Scientist: One tryptophan stands out on this target, a DUF4920 domain-containing protein from Flammeovirga. It sits in a loop right after a cysteine, with two lysines close by in the sequence. The binder is a nanobody, and both chains are numbered sequentially, not by an antibody scheme.

Target: MKFIYLAFFSILLFFSCEQKPSQEMSYFGDTFEVENTIASTDLKSKLGQEETVNVQLEGEITGVCQKKGCWMTMPMGEGEKDVFVKFKDYKFFVPKDAAGKKAVIKGIAKKEVIDVATLKHYAEDAGKTEEEIAKIDAPEVKYTFMAEGVAIEN
Starting nanobody: QVQLQESGGGLVQAGGSLRLSCAASGRTFDLDEMGWYRQAPGKERELVATIFNTGNIIYADSVRGRFTIARDNAKNTVYLQMNSLNPEDTAVYYCNAAQPIPVYNIELDYWGQGTQVTVSS

Predicted starting complex, target first:
């Protein structure tokens, strides 16, 4: 009888100790269950040598497009450029004031290599000087994320 | 490198219609969006309509159901059909073409010089 009470008491304490306040999330795009997240700062290591990975990233929104909210950024770690998050088919956006909030994004991360010729064309189109264009001498590795859904903490 | 030329603005009475055109020249190859913004006197520039290369369209709530955006890729031209105009639509209308995501710290974001639309009551 005492052993049964101790086991039952331990189960009750365990369940009580496990209870955490739920976080309220605002969803953009597809709704999804937040699960199996990795920190956005671990994305590069999660990708490894692969070109794509399907994941949920968790992190702070570091920037949002101020024209329409049609992209956002999340940190990739010290000394790394942020990952650019675009939204599937441009069918949904995030609020322009979302920077500084915690978010979870679900979708596909992609590593892209942009060659020198393409970078020079972009620089020419942006009106860069011949001197500035000549400094473009290496491909750019760019990390992007195509989000099918975004959950932002309220 | 990219140049945008608006046309079709003018004076119209309330309830009337106008069609704006914006012809793009130069390298438009990687621009994912084209659209229209407007700025009324004393107000901030605001989105009117955007069409993406995916075919998705966004309208401002104030123009939904009255304005229609269309893109002719063969002519590199975007159109704004404006129906049921009211005096609150009076503004300078700007064509915009852009790559939304910066590449190599370069913003590919191009604007026309604007065309005046005036709606008299």
């Amino acid at each position: 009888m005492k052993f049964i009470y101790l086991a039952f008491f331990s189960i009750l304490l365990f369940f009580s100790c496990e209870q955490k306040p739920s976080q309220e999330m605002s969803y953009f795009g597809d709704t999804f269950e937040v699960e199996n997240t990795i920190a956005s700062t671990d994305l590069k290591s999660k990708l490894g040598q692969e070109e794509t990975v399907n994941v949920q990233l968790e992190g702070e929104i570091t920037g949002v497009c101020q024209k329409k909210g049609c992209w956002m950024t999340m940190p990739m770690g010290e000394g790394e450029k942020d990952v650019f998050v675009k939204f599937k088919d441009y069918k949904f956006f995030v609020p322009k004031d979302a920077a500084g909030k915690k978010a979870v994004i679900k979708g596909i991360a992609k590593k892209e290599v942009i060659d020198v010729a393409t970078l020079k064309h972009y620089a020419e189109d942006a009106g860069k000087t011949e001197e500035e264009i000549a400094k473009i001498d290496a491909p750019e590795v760019k990390y992007t994320f195509m989000a099918e859904g975004v959950a932002i903490e309220n | 490198q990219v140049q945008l030329q608006e046309s079709g603005g003018g004076l119209v009475q309330a309830g009337g219609s106008l069609r704006l055109s914006c012809a793009a020249s130069g390298r438009t190859f990687d621009l994912d969006e084209m659209g229209w913004y407007r700025q009324a006197p004393g107000k901030e520039r605001e989105l009117v309509a955007t069409i993406f290369n995916t075919g998705n369209i966004i309208y401002a709530d104030s123009v939904r159901g009255r304005f229609t955006i269309a893109r002719d890729n063969a002519k590199n031209t975007v159109y704004l059909q404006m129906n049921s105009l009211n005096p609150e639509d009076t503004a300078v209308y700007y064509c915009n073409a852009a790559q939304p995501i910066p590449v190599y710290n370069i913003e590919l974001d191009y604007w026309g010089q604007g065309t005046q639309v005036t709606v008299s009551s």

So the tryptophan is Trp71. What surrounds it, and how far can we trust the answers?

Colleague: Nothing here has been measured at the bench: the structures and the outcomes are all computed. In the starting model, the binder's CDR3 covers Trp71 and Phe84, and its Phe52 in CDR2 meets the target's Tyr90 and Phe93. Lys67 and Lys68 face binder acids, while Asp125 lies near the binder's Arg27. The site is part greasy, part charged.

Scientist: Trial 1 is P100I, in CDR3. Does this mutation help or harm the binder's binding?

Colleague: It helps, by prediction, and becomes the running best. Pro100 touches Cys70 and Tyr90, and its backbone hydrogen-bonds to Trp71. Ile100 gives up that bond but rests against Trp71, Phe84 and Tyr90. A larger greasy side chain probably suits this aromatic cluster better.

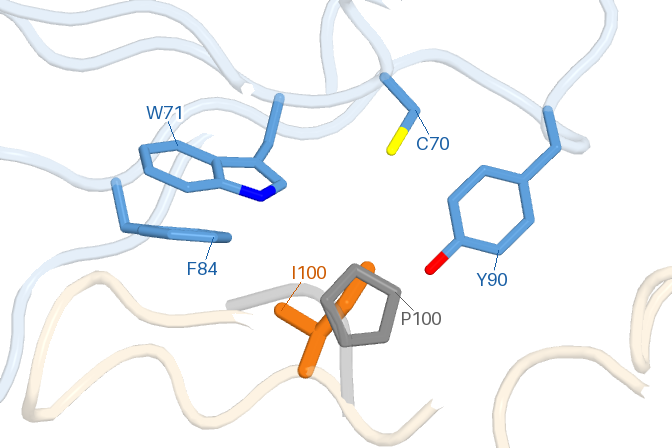
P100I with target residues Cys70, Trp71, Phe84 and Tyr90; the old side chain is gray, the new one orange and the target blue. Each close-up shows one of several predicted models, with close polar atoms joined by dashes; the text goes by what most predictions agree on, which may be fewer bonds.

Scientist: Trial 2 joins F52Q in CDR2 to Y104R in CDR3. Does the variant gain or lose affinity for the target?

Colleague: It is predicted to lose affinity, so the running best stays. Phe52 lies against Lys68, Tyr90 and Phe93; Gln52 keeps only Tyr90. Tyr104 covers Tyr122, Ala123, Ala126 and Lys128. Arg104 swaps those for a salt bridge with Glu140, but sits near Lys81, where like charges probably repel. The pair can't be split.

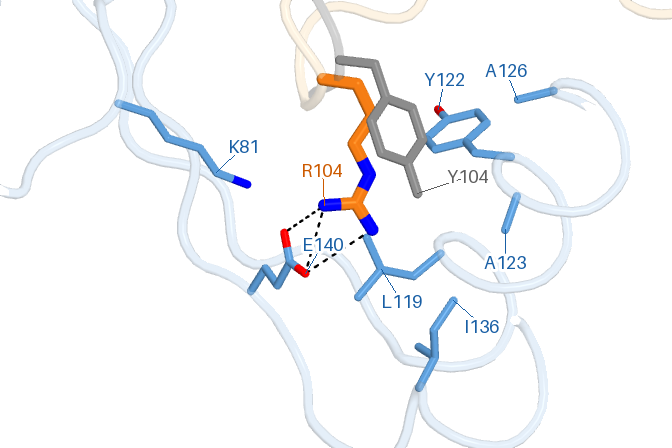
Y104R with target residues Lys81, Leu119, Tyr122, Ala123, Ala126, Ile136 and Glu140.

Scientist: Trial 3 is R27N/Y104H, in CDR1 and CDR3. Would it tighten or loosen the grip?

Colleague: Loosen it, the model says, and it is set aside. Arg27 contacts His121 and forms a salt bridge with Glu124; Asn27 only grazes Asp125. His104 just brushes Tyr122, losing most of what Tyr104 covers. An uncharged Asn cannot replace Arg's salt bridge, which may be part of the cost.

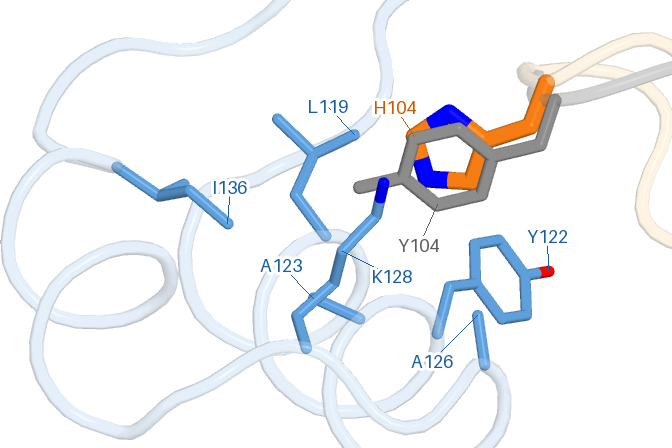
Y104H with target residues Leu119, Tyr122, Ala123, Ala126, Lys128 and Ile136.

Scientist: Trial 4 is E33V/Y104V, again CDR1 and CDR3. Enhancing, neutral or detrimental?

Colleague: Strongly detrimental, as predicted, and not kept. Glu33 holds both Lys67 and Lys68 through salt bridges, and valine has no charge to offer them. That is a likely reason, though Tyr104 changes too. The variant's modelled placement is too uncertain to read new contacts from.

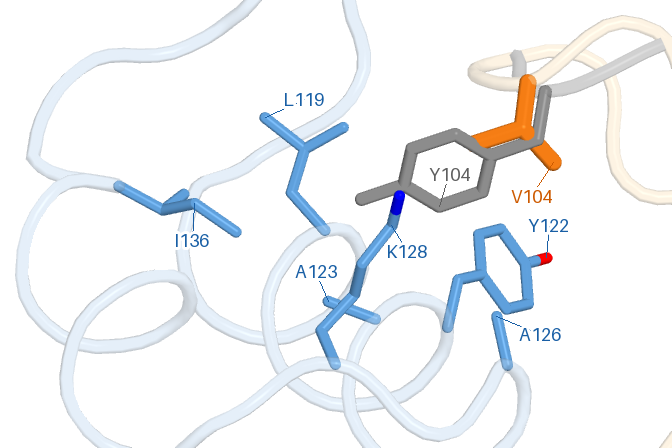
Y104V with target residues Leu119, Tyr122, Ala123, Ala126, Lys128 and Ile136.

Scientist: Trial 5 is P102K/Y104L, both in CDR3. Does this help or harm binding?

Colleague: It is expected to harm it badly, and the running best stands. Pro102 rests on Phe84, and its backbone hydrogen-bonds to Lys142. A lysine there brings positive charge towards another lysine, a plausible problem. Again the model settles on no dependable placement, so the share due to Y104L is unknown.

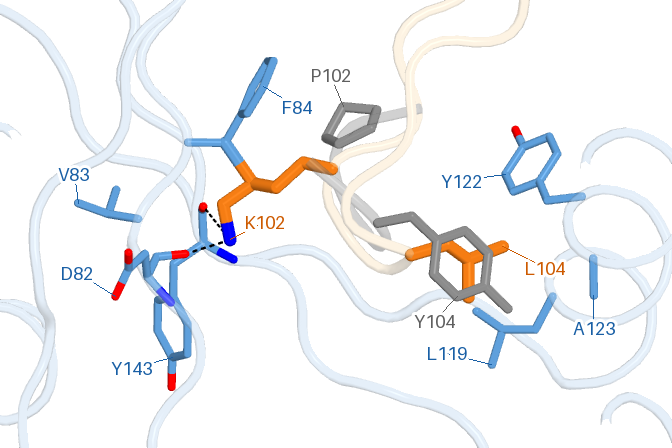
P102K and Y104L with target residues Asp82, Val83, Phe84, Leu119, Tyr122, Ala123 and Tyr143.

Scientist: Trial 6 is N53H in CDR2 with L108V in CDR3. Does the variant gain or lose affinity?

Colleague: It gains affinity, by prediction, and is the new running best. Asn53 hardly reaches Tyr90, whereas His53 lies against it, ring to ring-bearing residue, which may help. Leu108 touches Asp125 and Ala126; Val108 only skims them. Nearby, Ile101 picks up both of those residues. Which mutation matters more is open.

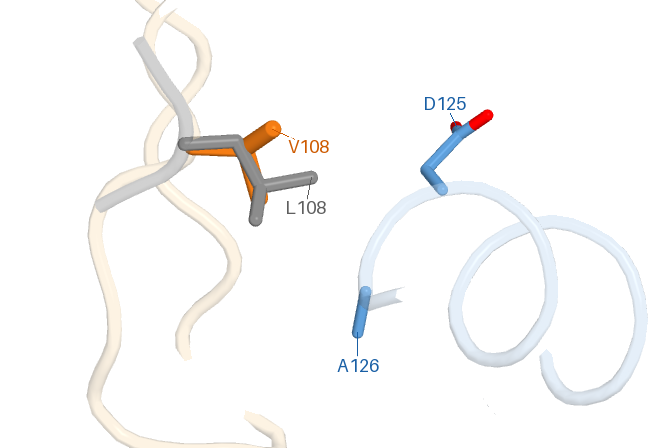
L108V with target residues Asp125 and Ala126.

Scientist: Trial 7 is N96W/V108D, both in CDR3. Tighter or looser?

Colleague: Looser, in the prediction, so it is dropped. Asn96 hydrogen-bonds to Lys67; Trp96 merely grazes Lys68. Asp108 makes only slight contact with Lys67, Asp125 and Ala126, and its negative charge beside Asp125 is probably unwelcome. Glu107 also loses its salt bridge with Lys67.

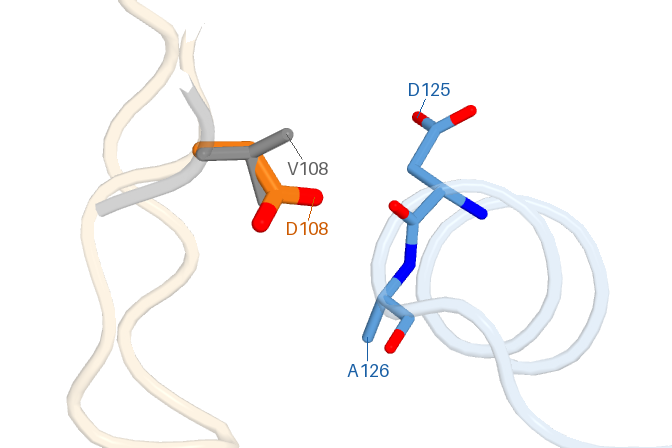
V108D with target residues Asp125 and Ala126.

Scientist: Trial 8 is F52K alone, in CDR2. How would you classify its effect?

Colleague: Detrimental, and by a large predicted margin; the running best is unchanged. Phe52 spans Lys68, Tyr90 and Phe93, while Lys52 keeps only Tyr90. His53 lets go of Tyr90 too. Lysine gives up an aromatic surface and adds positive charge near Lys68, which likely explains much of the loss.

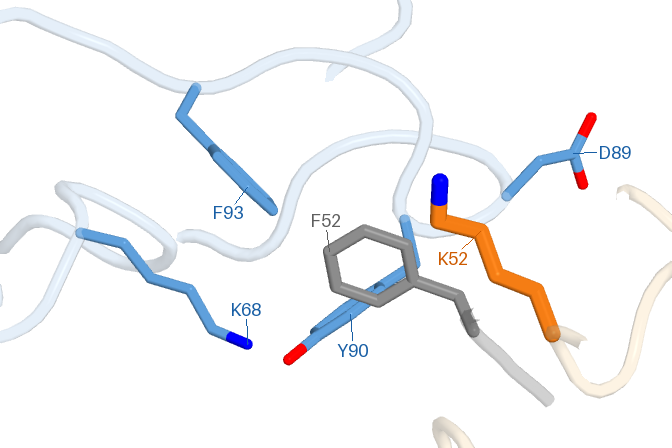
F52K with target residues Lys68, Asp89, Tyr90 and Phe93.

Scientist: Trial 9 is F52W/N96L, in CDR2 and CDR3. Does it help or harm?

Colleague: Neither, really: the prediction is about level, and the running best stays. Trp52 keeps Tyr90 and Phe93 and exchanges Lys68 for Cys70. Leu96 loses the hydrogen bond to Lys67 and only skims it. Keeping an aromatic at 52 may offset that loss, but the pair hides the balance.

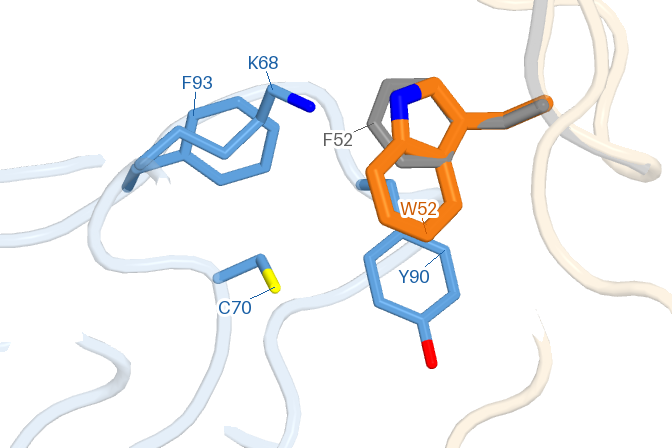
F52W with target residues Lys68, Cys70, Tyr90 and Phe93.

Scientist: Trial 10 is N96G/I106K, both in CDR3. Is affinity gained or lost?

Colleague: Lost, and heavily, according to the prediction; it is not carried forward. Gly96 has no steady contact where Asn96 bonds to Lys67. Ile106 sits against Ala126, but Lys106 only brushes Ala126 and Trp71. A charged chain is probably a poor match for that greasy spot. Arg27 also loses its salt bridge with Asp125.

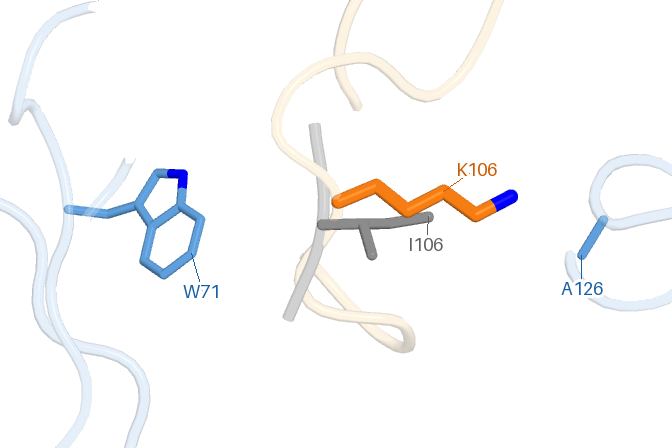
I106K with target residues Trp71 and Ala126.

Scientist: Trial 11 is N56T in CDR2 with A98F in CDR3. Would it tighten or loosen the grip?

Colleague: Tighten it, the model predicts, and it becomes the running best. Asn56 bonds to the backbone of Tyr90 and touches Lys91. Thr56 bonds to the backbone of Asp89 instead, and touches both Tyr90 and Lys91. Ala98 hardly meets Lys67, while Phe98 covers Lys67 and Cys70. The larger side chain at 98 may account for some of the gain, though neither mutation is tested alone.

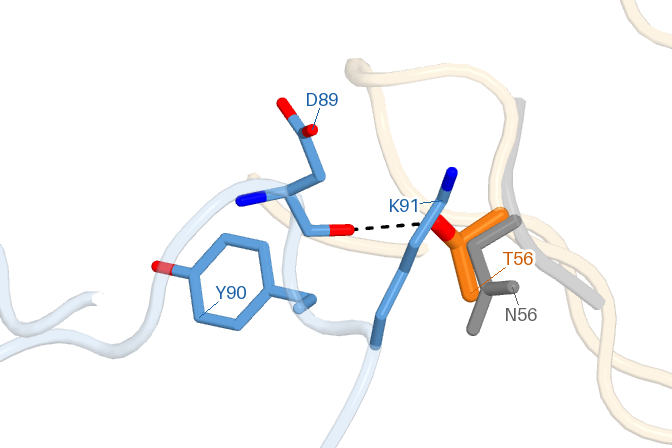
N56T with target residues Asp89, Tyr90 and Lys91.

Scientist: Trial 12 is F52L/D109N, in CDR2 and CDR3. Enhancing, neutral or detrimental?

Colleague: Detrimental, on prediction, so the running best holds. Leu52 keeps Tyr90 but drops Phe93. Asp109 has a salt bridge with Lys67; Asn109, without the charge, barely meets it, a likely cost. Hydrogen bonds from Asp32 to Tyr90, and from Thr54 and Thr56 to Asp89's backbone, vanish as well.

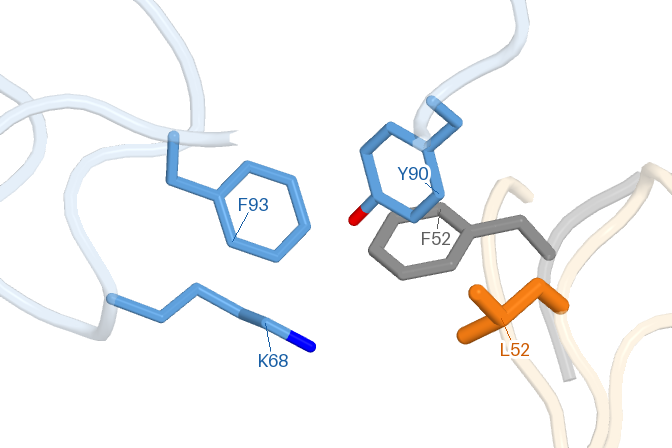
F52L with target residues Lys68, Tyr90 and Phe93.

Scientist: Trial 13 is F52L/I100V, in the same two loops. Help or harm?

Colleague: Harm, as modelled, and it is left behind. Leu52 again loses Phe93, and the same three hydrogen bonds go. Val100 still touches Trp71 and Phe84 but not Tyr90, perhaps because it is smaller than isoleucine. The two effects remain tangled.

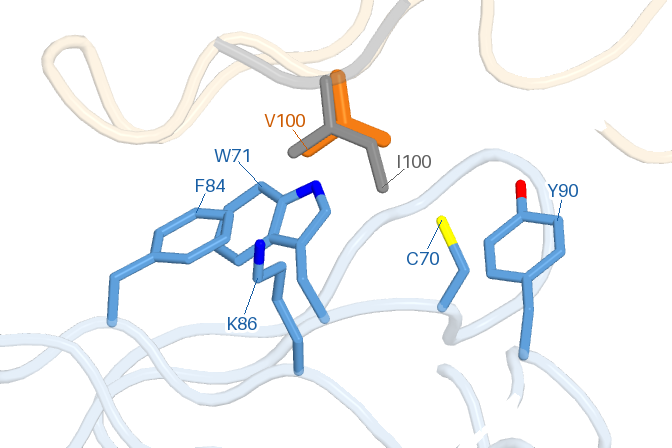
I100V with target residues Cys70, Trp71, Phe84, Lys86 and Tyr90.

Scientist: Trial 14 is T54F in CDR2 with E107Y in CDR3. Does the variant gain or lose affinity?

Colleague: It loses affinity in the prediction, and the running best remains. Thr54 bonds to Asp89's backbone; Phe54 finds no steady partner, and it has no polar side-chain group to make that bond. Glu107 bonds to Trp71 and to Gln66's backbone. Tyr107 loses both, though it touches Cys65 and Lys67.

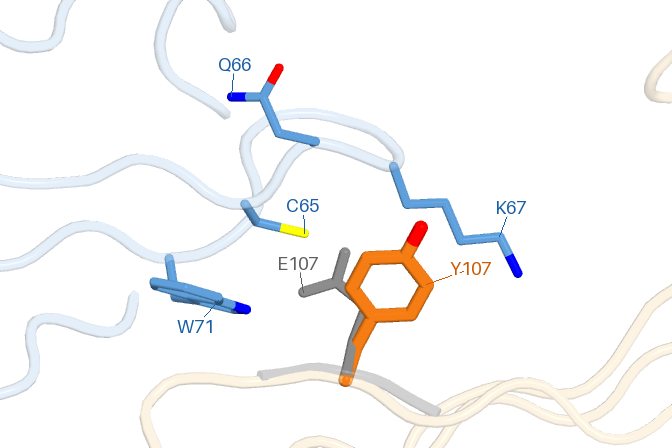
E107Y with target residues Cys65, Gln66, Lys67 and Trp71.

Scientist: Trial 15 is Y104L/E107D, both in CDR3. Tighter or looser?

Colleague: Tighter, by prediction, and this is the new running best. Leu104 keeps only Tyr122 from Tyr104's wider set. Asp107 keeps the hydrogen bond to Trp71 and now lies against it, but gives up Cys65 and Gln66. Val103 gains Ile114 and Glu140. Contacts are both won and lost, so they don't clearly explain the gain.

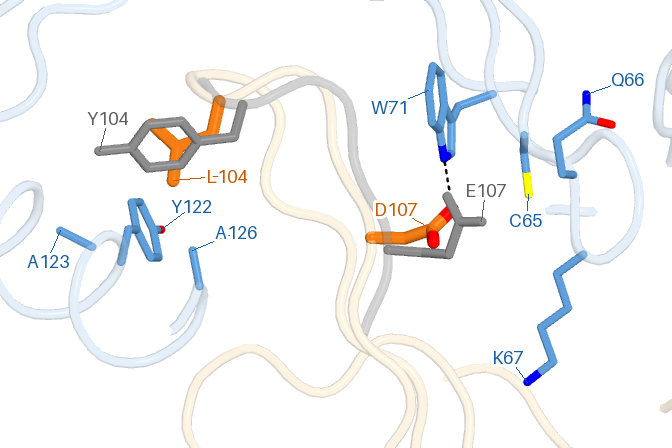
Y104L and E107D with target residues Cys65, Gln66, Lys67, Trp71, Tyr122, Ala123 and Ala126.

Scientist: Trial 16 is F52L/D107N, in CDR2 and CDR3. How do you classify it?

Colleague: Detrimental, the prediction says, and it goes no further. Leu52 once more loses Phe93. Asn107 keeps its bond to Trp71 but no longer rests against it. Asp32 and Thr54 also lose their hydrogen bonds. Trading an aromatic for leucine at 52 is a likely part of the cost.

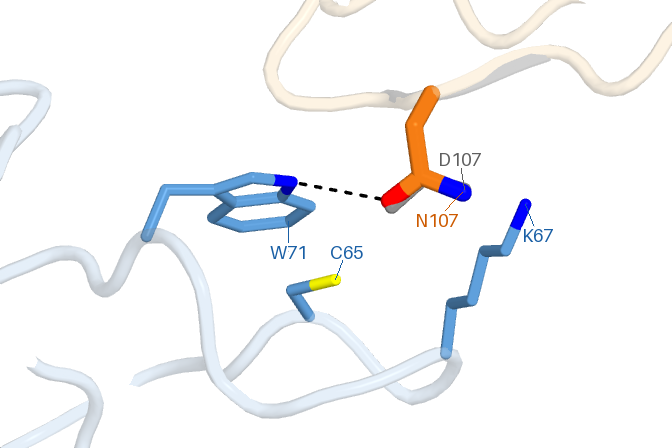
D107N with target residues Cys65, Lys67 and Trp71.

Scientist: Trial 17 is R27K/N105A, in CDR1 and CDR3. Help or harm?

Colleague: Neither, by prediction; it comes out about level and the running best stays. Lys27 only skims His121, without Arg27's salt bridges to Glu124 and Asp125. Ala105 loses a hydrogen bond to Lys142 but settles on Phe84. The contacts alone would suggest a loss, so they don't explain this result.

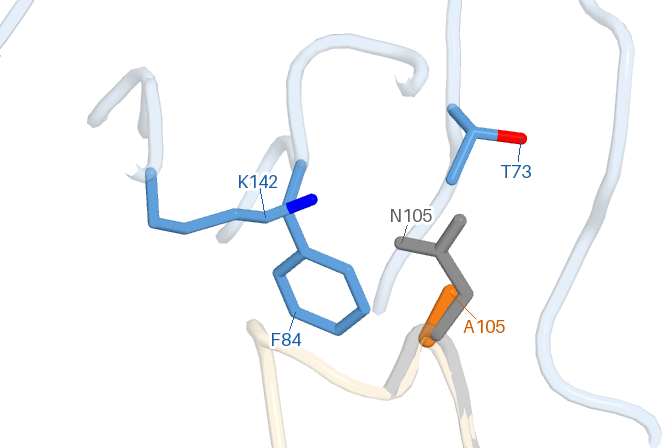
N105A with target residues Thr73, Phe84 and Lys142.

Scientist: Trial 18 is R27K/F98K, in the same two loops. Would it tighten or loosen the grip?

Colleague: Loosen it, as predicted, so the running best is kept. Lys27 holds His121 but again lacks the salt bridges. Phe98 covers Lys67 and Cys70; Lys98 instead puts like charge near Lys68, probably an unfavorable swap. R27K is level beside N105A, which hints at F98K without proving it.

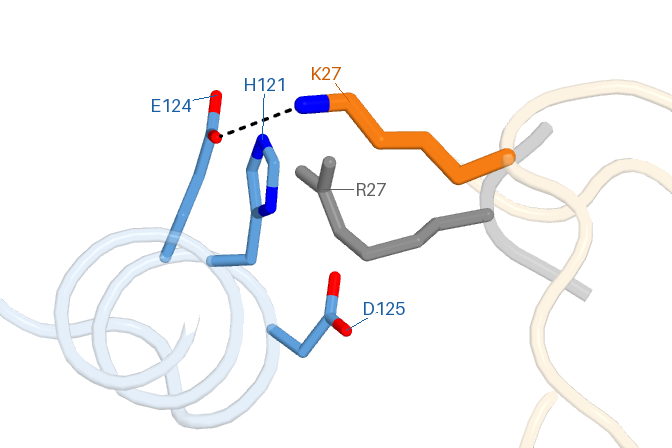
R27K with target residues His121, Glu124 and Asp125.

Scientist: Which design stands at the end?

Colleague: The one from trial 15, carrying N53H, N56T, A98F, P100I, Y104L, E107D and L108V. It is predicted to be far better than the start.

Final nanobody: QVQLQESGGGLVQAGGSLRLSCAASGRTFDLDEMGWYRQAPGKERELVATIFHTGTIIYADSVRGRFTIARDNAKNTVYLQMNSLNPEDTAVYYCNAFQIIPVLNIDVDYWGQGTQVTVSS

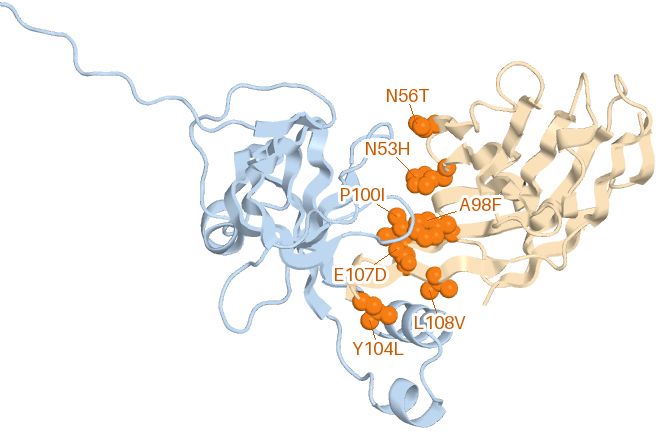
The whole final complex, target pale blue and binder pale orange, with side chains that differ from the start as orange spheres.

Scientist: What does this target want from a binder, then?

Colleague: The predictions favor a broad aromatic at 52, against Tyr90 and Phe93. Phe serves, and Trp comes out level in its pair; Lys fails alone, and Gln and Leu appear only in losing pairs. At 100, isoleucine suits Trp71, Phe84 and Tyr90, and its gain over proline is the cleanest lesson here.

Around Lys67 and Lys68, they favor acids at 33 and 109, and Phe at 98. Asn96 adds a hydrogen bond, though losing it isn't always costly. Asp107 suits Trp71, and Thr54 and Thr56 suit Asp89's backbone. Near Ala126, keep 106 greasy. At 104, Leu sits in both a winning and a badly losing pair, so its value depends on company or context. Arg27 matches Glu124 and Asp125, but Lys may be tolerated.

Above all, avoid new positive charge beside the target's lysines, and negative charge beside Asp125. Except for F52K, those warnings rest on paired mutations, so hold them loosely.